# Shaping a nanobody against a decarboxylase

The target is 2-oxo-4-hydroxy-4-carboxy-5-ureidoimidazoline decarboxylase from Pseudomonadota.

Target sequence: MDIEQFNQLNLGEANLVLQPCVHIPSWIAKLVQQRPYAAIDELYQAANAQAQTWQWHEIAEALAQHPRIGEKKAAANLSQKEQQFSQQEQGQVEPDTVLQQALYQGNLEYEHKFGHIFLIRAAGRTGMEILAELQRRLKNTIEQEQQEVKQQLAEIALIRLKQEIQ

Starting nanobody, numbered sequentially rather than by an antibody scheme: EVQLVESGGGLVQPGGSLRLSCVGSGRIVSLAAMGWYRQAPGQEPEFLARISVVNKTKYADSVKGRFTISRDLAKSTVYLQMDYLKPEDTAVYYCNAESDINGLQAWGQGTQVTVSS

Structure prediction before any mutation:
Amino acid sequence: MDIEQFNQLNLGEANLVLQPCVHIPSWIAKLVQQRPYAAIDELYQAANAQAQTWQWHEIAEALAQHPRIGEKKAAANLSQKEQQFSQQEQGQVEPDTVLQQALYQGNLEYEHKFGHIFLIRAAGRTGMEILAELQRRLKNTIEQEQQEVKQQLAEIALIRLKQEIQ
Amino acid sequence: EVQLVESGGGLVQPGGSLRLSCVGSGRIVSLAAMGWYRQAPGQEPEFLARISVVNKTKYADSVKGRFTISRDLAKSTVYLQMDYLKPEDTAVYYCNAESDINGLQAWGQGTQVTVSS
């Protein structure tokens, strides 16, 4: 939808449009309250500015709602499909199988250390780039990692907003 | 634990239609990008369609205009409507969930579609 359509939505409709971007009630409420926006860039700037005010408890609640993808059962199913393509004449394992296992194990280690799921803006990154960031961020302090999560979640929310409202 | 279960496959004549369903556990259908892939014997998996968390759709050129992805959040279900089916559409069809927040994927078990007279 365009910005004029968004400005004209009733309160309930506007909330429903924003919820898929990020499940942080303060962000949704503020963006709806600040309507009307004169131009689309005002919405994007407001969205980014509001994200900078997020407290960790708000971010943690949003992360807790996200389903955990990549459990052992799902990884086993993927391995079966990839075995059809990883059986080369040379006997080498397909990199996607190794990558998915590394991502799964890294996510378990991360969640054990920090107490929440690993979050990164995956759009525009390869699986290898995601693994590299996961490994780097495993070395962060809790405070450093909370700032990383806030930045990544803000980027995800803005990408989704730009897809929804243009 | 995330689970995806496909259904609706079967035998259909050329020019026919099928609707595939993928039921997702928990909130996966609302919180992840959902997609459909297919794989014929001896071939690599082929991307077909994706629907984003904000309902933006993308299609492979090979199926554009014939296949339609949709979802029903109340039923926790993603659909693939397949129209004007051809023998080359014969494959196992897989539902996929991809998290845009950590890049992990979940796959269903697959459902067979056979297009033959």

All structures and mutation effects here are computed predictions, not measurements.

## The CDR3 and CDR1 contacts

Should I101K+L104G go into the affinity-maturation round? No; it is predicted to undermine binding severely. In the starting CDR3, Ile101 rests against target His66, Leu119 and Ile156, while binder Leu104 meets target Ile69 and Leu103. The variant cannot be placed reliably. A charge in a largely nonpolar site and the loss of a leucine could each contribute.

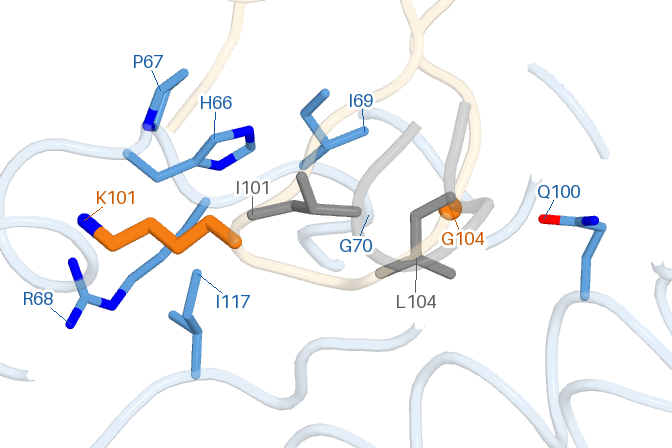
I101K+L104G is laid onto the earlier pose, with old side chains gray, new ones orange, and target residues including His66, Ile69 and Ile117 blue. Only one of the repeated predictions is pictured each time, with dashes for its possible hydrogen bonds; the discussion ignores those that don't recur across predictions.

Up, down or flat: how does I101G affect binding? Flat, by prediction, so the starting design remains the incumbent, the best so far. Glycine gives up the isoleucine's packing but keeps its backbone hydrogen bond with target Ile120, and binder Ser99 gains contact with target Ile69. The backbone pairing may matter more here than filling the site.

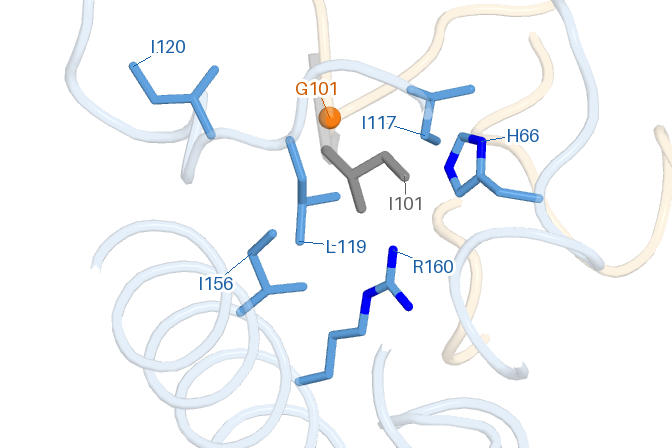
I101G is shown with target His66, Leu119, Ile120 and Ile156.

If I28A were adopted, would it be worth keeping? Not especially; modelled binding barely changes. Ile28 in CDR1 lies against target Pro67 and Ile69, whereas alanine only grazes the proline. Binder Asp100 loses its backbone bond to target Ala122, but binder Glu1, Val2 and Ser99 gain contacts along target Arg68 to Gly70, which may compensate.

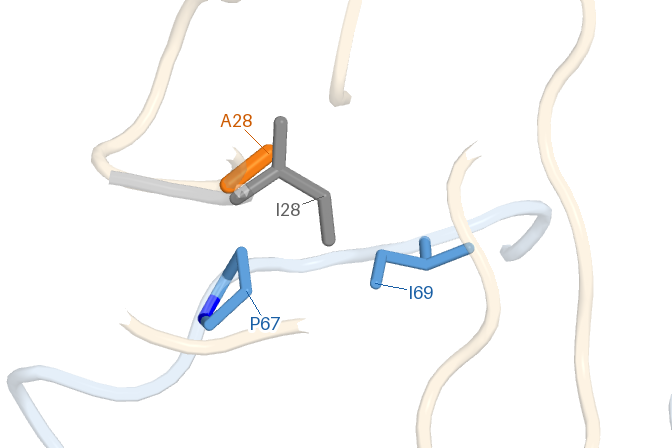
I28A is shown beside target Pro67 and Ile69.

What is the expected outcome of I101L+N102M? Probably diminished binding. Binder Ile101 is well seated beforehand, while its neighbour Asn102 only brushes target Asn107, Phe118, Ile120 and Ile130. Afterwards, no dependable pose emerges. Leucine branches differently and methionine lacks the polar amide, but this step cannot separate their effects.

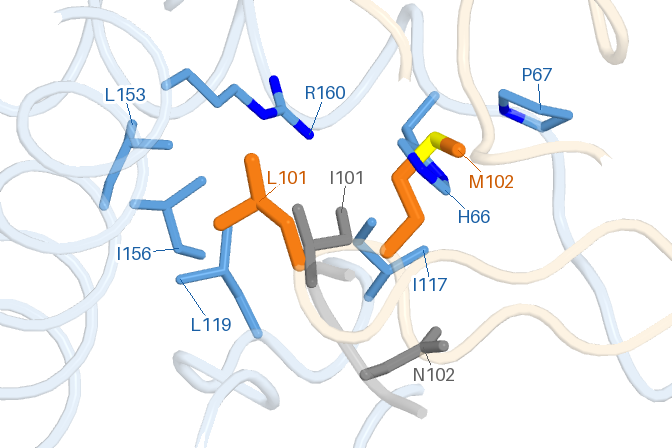
I101L+N102M is laid onto the earlier pose near target His66, Leu119 and Ile156.

Does G103L hurt or help? It helps predicted binding and gives a new incumbent. Binder Gly103 hardly reaches target Ala122. Leucine packs against target Val93, Ala122 and Ile130 and makes a backbone hydrogen bond to target Gln100.

The pose shifts too: binder Asn102 bonds to the backbone of target Phe118, while some framework packing and the backbone bond from binder Asp100 to target Ala122 disappear. Covering more nonpolar surface plausibly outweighs those losses.

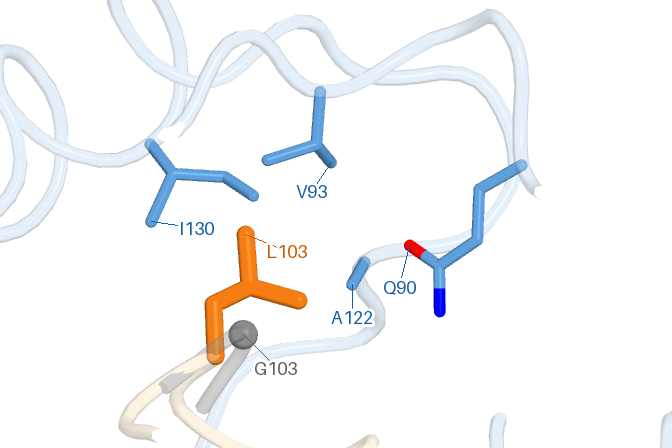
G103L is shown with target Gln90, Val93, Ala122 and Ile130.

## Charge and shape along CDR3

Should D100L join G103L in the maturation round? No; modelled binding falls sharply. Binder Asp100 forms a salt bridge with target Arg160, and the leucine variant has no reliable placement. A hydrocarbon side chain cannot balance arginine's positive charge, which is a likely cause.

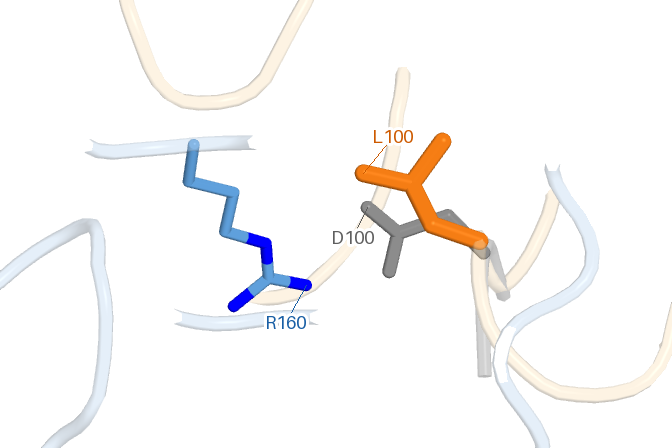
D100L is laid onto the earlier pose beside target Arg160.

Is binding up, down or flat with I101W+N102G? Far down, the prediction says. The incumbent's Ile101 and Asn102 hydrogen-bond to the target backbone at Ile120 and Phe118, respectively, but the variant finds no convincing pose. Tryptophan may crowd the site, and glycine removes the amide and may loosen the loop.

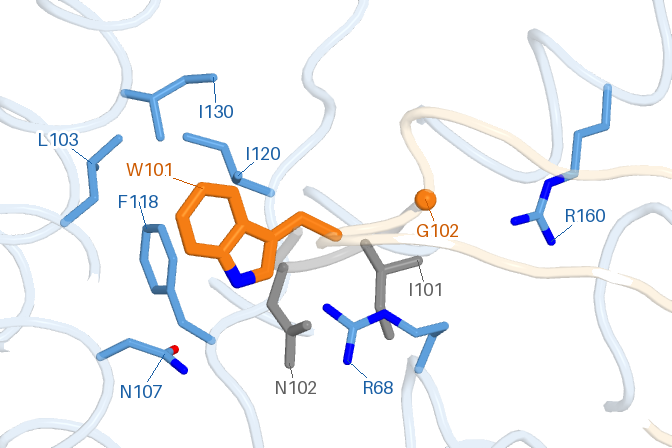
I101W+N102G is shown with target Asn107, Phe118, Ile120 and Arg160.

Would Q105G be worth keeping? No, predicted binding declines steeply. Binder Gln105 only skims target Ile69, Ala74, Pro95 and Gln100, yet with glycine the pose becomes uncertain. The contacts do not explain this, though extra flexibility might disturb the shape of CDR3.

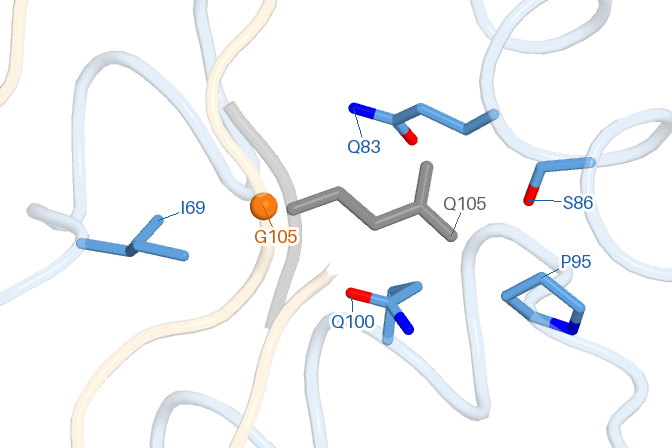
Q105G is laid onto the earlier pose near target Ile69, Pro95 and Gln100.

What should we expect from I101D? Probably much weaker binding. Isoleucine's fit against target His66, Leu119 and Ile156 gives way to an unsettled complex. Since glycine is tolerated here in the starting design, the cost of burying a charge is a likelier explanation than lost packing alone.

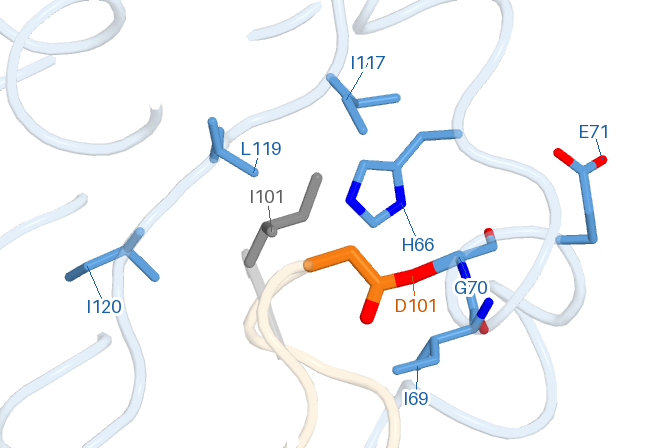
I101D is shown with target His66, Ile117, Leu119 and Ile120.

## CDR1 and the target's His66 loop

Does L31Y hurt or help? It helps computed binding and joins G103L in the incumbent. Binder Leu31 packs only against target Pro67, whereas tyrosine also reaches target His23, Gln65 and His66. Its broad ring and hydroxyl seem suited to this partly polar surface. Binder Val2 also gains a backbone bond with target Arg68.

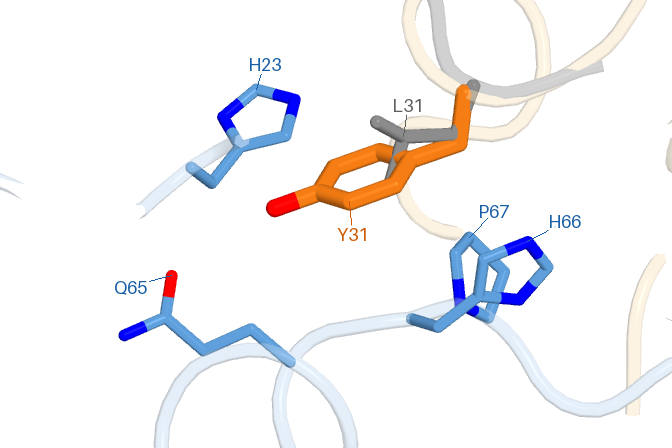
L31Y is shown with target His23, Gln65, His66 and Pro67.

Should I28L+E98K go into the maturation round? Yes; the pair is predicted to boost binding, and both mutations enter the incumbent. Binder Glu98 sits near the like charge of target Glu89, whereas lysine forms a salt bridge with target Glu94. Binder Leu28 keeps contact with target Ile69 but lets go of Pro67.

Binder Gln3 now bonds to the backbone of target Arg68 and Gly70 as the Val2 bond disappears, and binder Asn102 bonds to target Asn107. Trading repulsion for attraction is an appealing explanation, but neither mutation is tested alone.

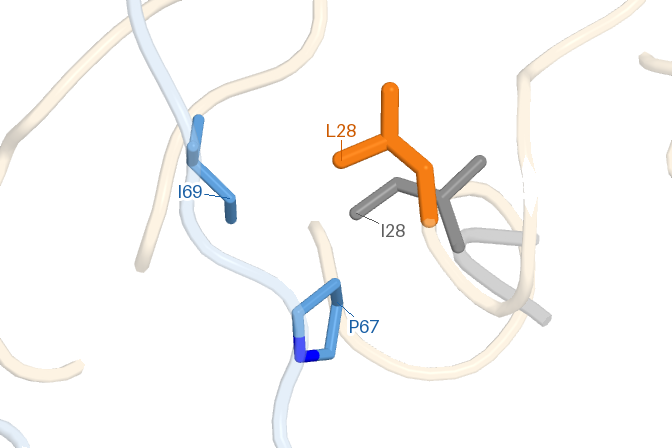
I28L is shown beside target Pro67 and Ile69.

## The salt bridges and neighbouring CDR3 sites

Does R50H+D100T send binding up, down or flat? Down, by a large predicted margin. Arg50 in CDR2 forms a salt bridge with target Glu89, while histidine makes no consistent contact. Binder Thr100 offers target Arg160 a hydrogen bond in place of a salt bridge, and some packing on target Phe85 and Ile69 is lost. The missing charge pairs probably matter, in unknown proportions.

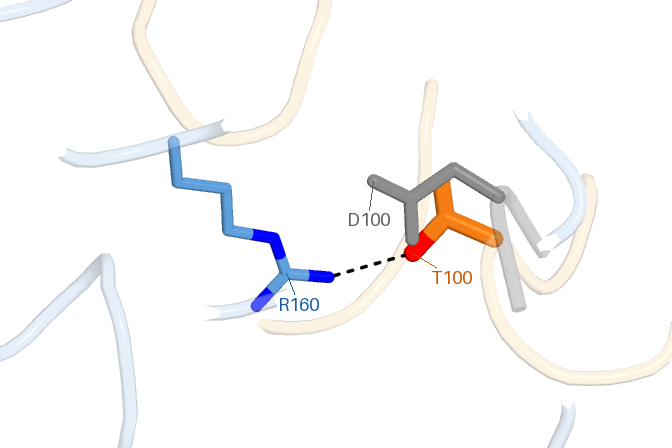
D100T is shown beside target Arg160.

If Y31R+I101Y were adopted, would it be worth keeping? Not especially; predicted binding is about level, and the incumbent stays. Binder Arg31 retains target His23 and Pro67 and hydrogen-bonds to Gln65, but no longer packs against His66. Binder Tyr101 preserves the isoleucine's contacts, including the backbone bond, and adds target Leu153. The site appears able to hold a ring, although the mutations could be offsetting each other.

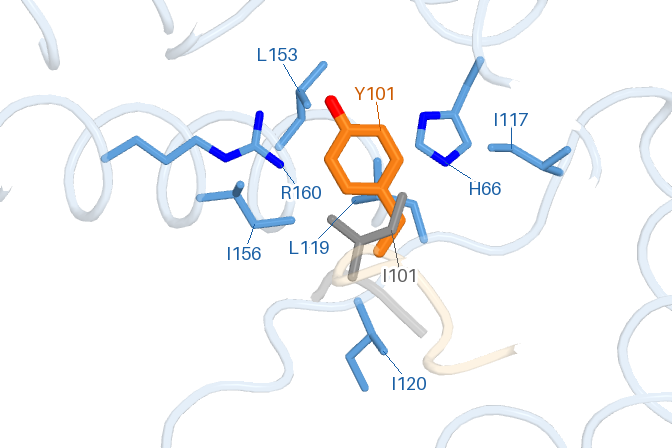
I101Y is shown with target His66, Leu119, Ile120, Leu153 and Ile156.

What is the expected outcome of L103I? Probably unchanged binding, so leucine stays. Isoleucine keeps the contact with target Ile130 and adds packing against the target's own Leu103 and a backbone bond to target Gln100. Either medium-sized hydrophobic side chain seems to serve.

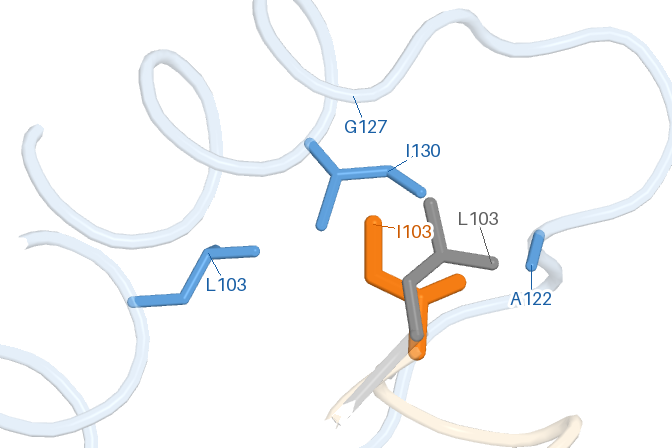
L103I is shown with target Leu103, Ala122, Gly127 and Ile130.

Does D100S+L104M hurt or help? It hurts predicted binding badly. Serine reduces the salt bridge with target Arg160 to a hydrogen bond. Methionine keeps target Ile69 and Tyr104 but loses the leucine's contacts with target Leu103 and Asn107. The recently gained bonds from binder Gln3 and Asn102 also vanish. This fits a need for negative charge at binder position 100, though methionine may share the blame.

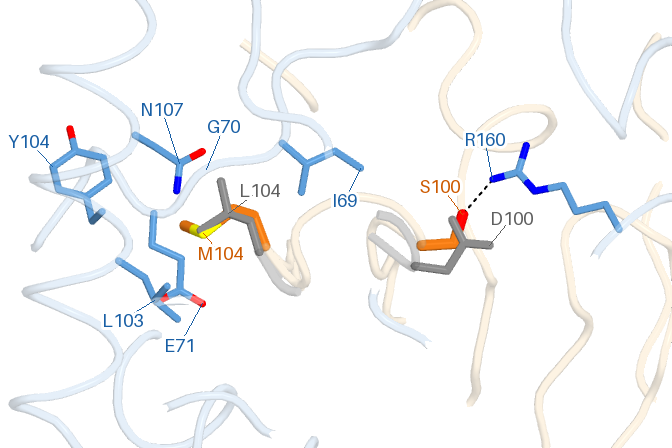
D100S+L104M is shown with target Ile69, Leu103, Tyr104, Asn107 and Arg160.

## The surfaces around target Ile69 and Ile130

Should L28Y go into the maturation round? No; it is expected to undermine binding. Binder Leu28 rests on target Ile69, but tyrosine settles on Pro67 instead. Despite new contacts elsewhere, binder Gln3 loses its bonds to target Arg68 and Gly70. The ring may change how the nanobody's N-terminus meets this loop.

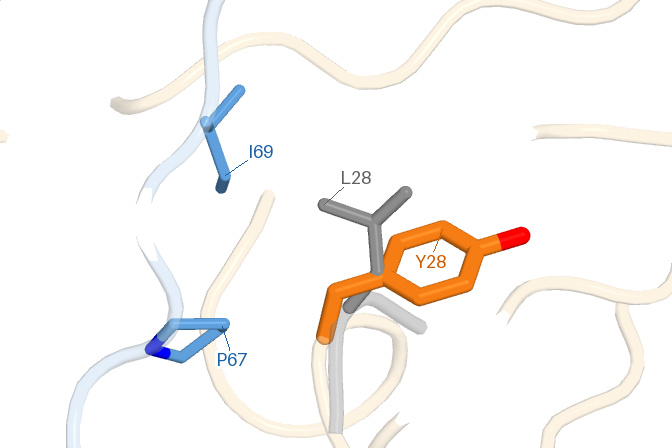
L28Y is shown beside target Pro67 and Ile69.

Up, down or flat: what does L103W do to binding? Down, as modelled. Binder Leu103 packs against target Ile130, and tryptophan extends this to target Pro95, Ala122, Thr126 and Gly127. However, binder Asn102 loses its bond to target Asn107. The bulky ring may displace the loop enough to outweigh its wider contact.

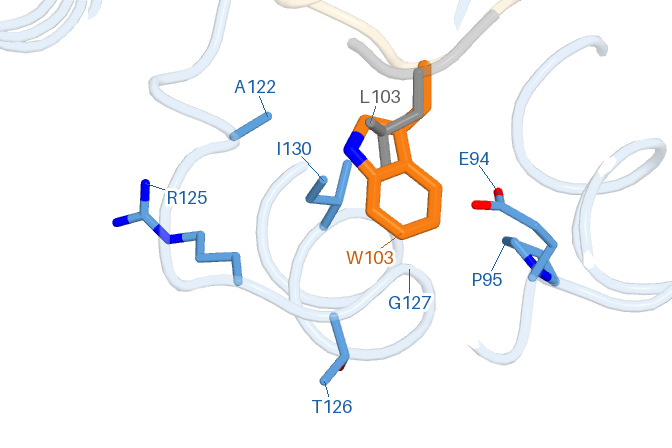
L103W is shown with target Pro95, Ala122, Thr126, Gly127 and Ile130.

Would L28F+V53L be worth keeping? No, computed binding drops greatly. Like tyrosine, phenylalanine trades target Ile69 for Pro67, and the bonds from binder Gln3 disappear. Binder Tyr31 also loses target His23. In CDR2, Val53 rests against target Arg160, which leucine scarcely reaches. Either mutation could contribute to the decline.

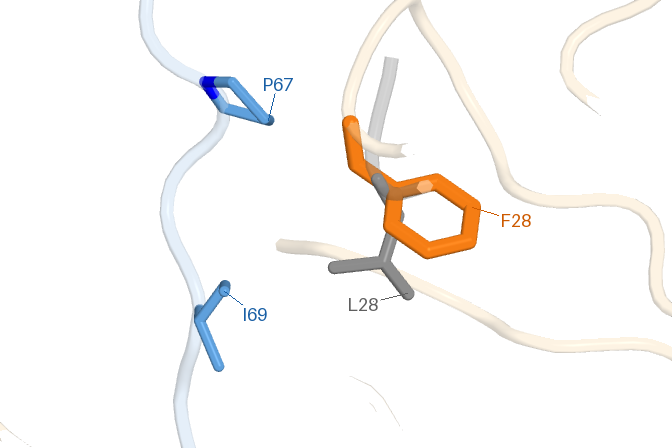
L28F is shown beside target Pro67 and Ile69.

## The whole interface

The best design carries I28L+L31Y+E98K+G103L. Its predicted binding is far better than that of the starting design, with moderate confidence in the modelled interface.

Final nanobody: EVQLVESGGGLVQPGGSLRLSCVGSGRLVSYAAMGWYRQAPGQEPEFLARISVVNKTKYADSVKGRFTISRDLAKSTVYLQMDYLKPEDTAVYYCNAKSDINLLQAWGQGTQVTVSS

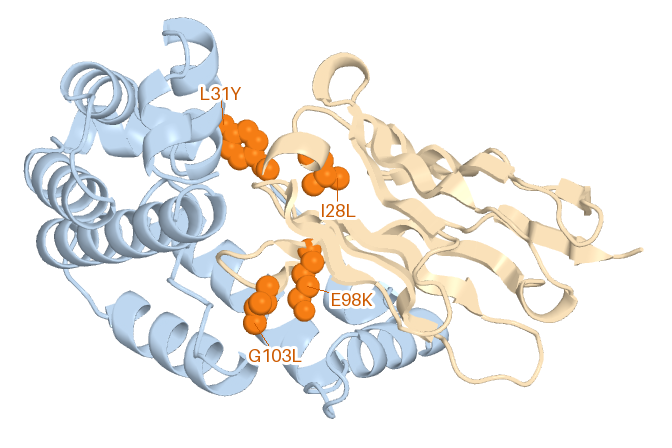
The final complex is shown with the target pale blue, the binder pale orange, and the side chains that differ from the start as orange spheres.

The predictions favor a CDR3 that combines charge pairing, backbone hydrogen bonds and moderate hydrophobic bulk. Binder Asp100 pairs with target Arg160, and every variant replacing it fares far worse. Binder position 101 pairs with the backbone of target Ile120 and suits an uncharged residue such as isoleucine, while binder Asn102 bonds to target Asn107 and Phe118. Leucine or isoleucine suits binder position 103, against target Ile130. Binder Leu104, Lys98 and Arg50 also look worth keeping, the latter two opposite target Glu94 and Glu89, though their evidence comes only from paired mutations.

In CDR1, the predictions favor tyrosine at 31 against the target's His66 loop and an aliphatic residue at 28. They argue against aromatic rings at binder position 28, a neutral residue at 100, a charge at 101, tryptophan at 103 and glycine at 105.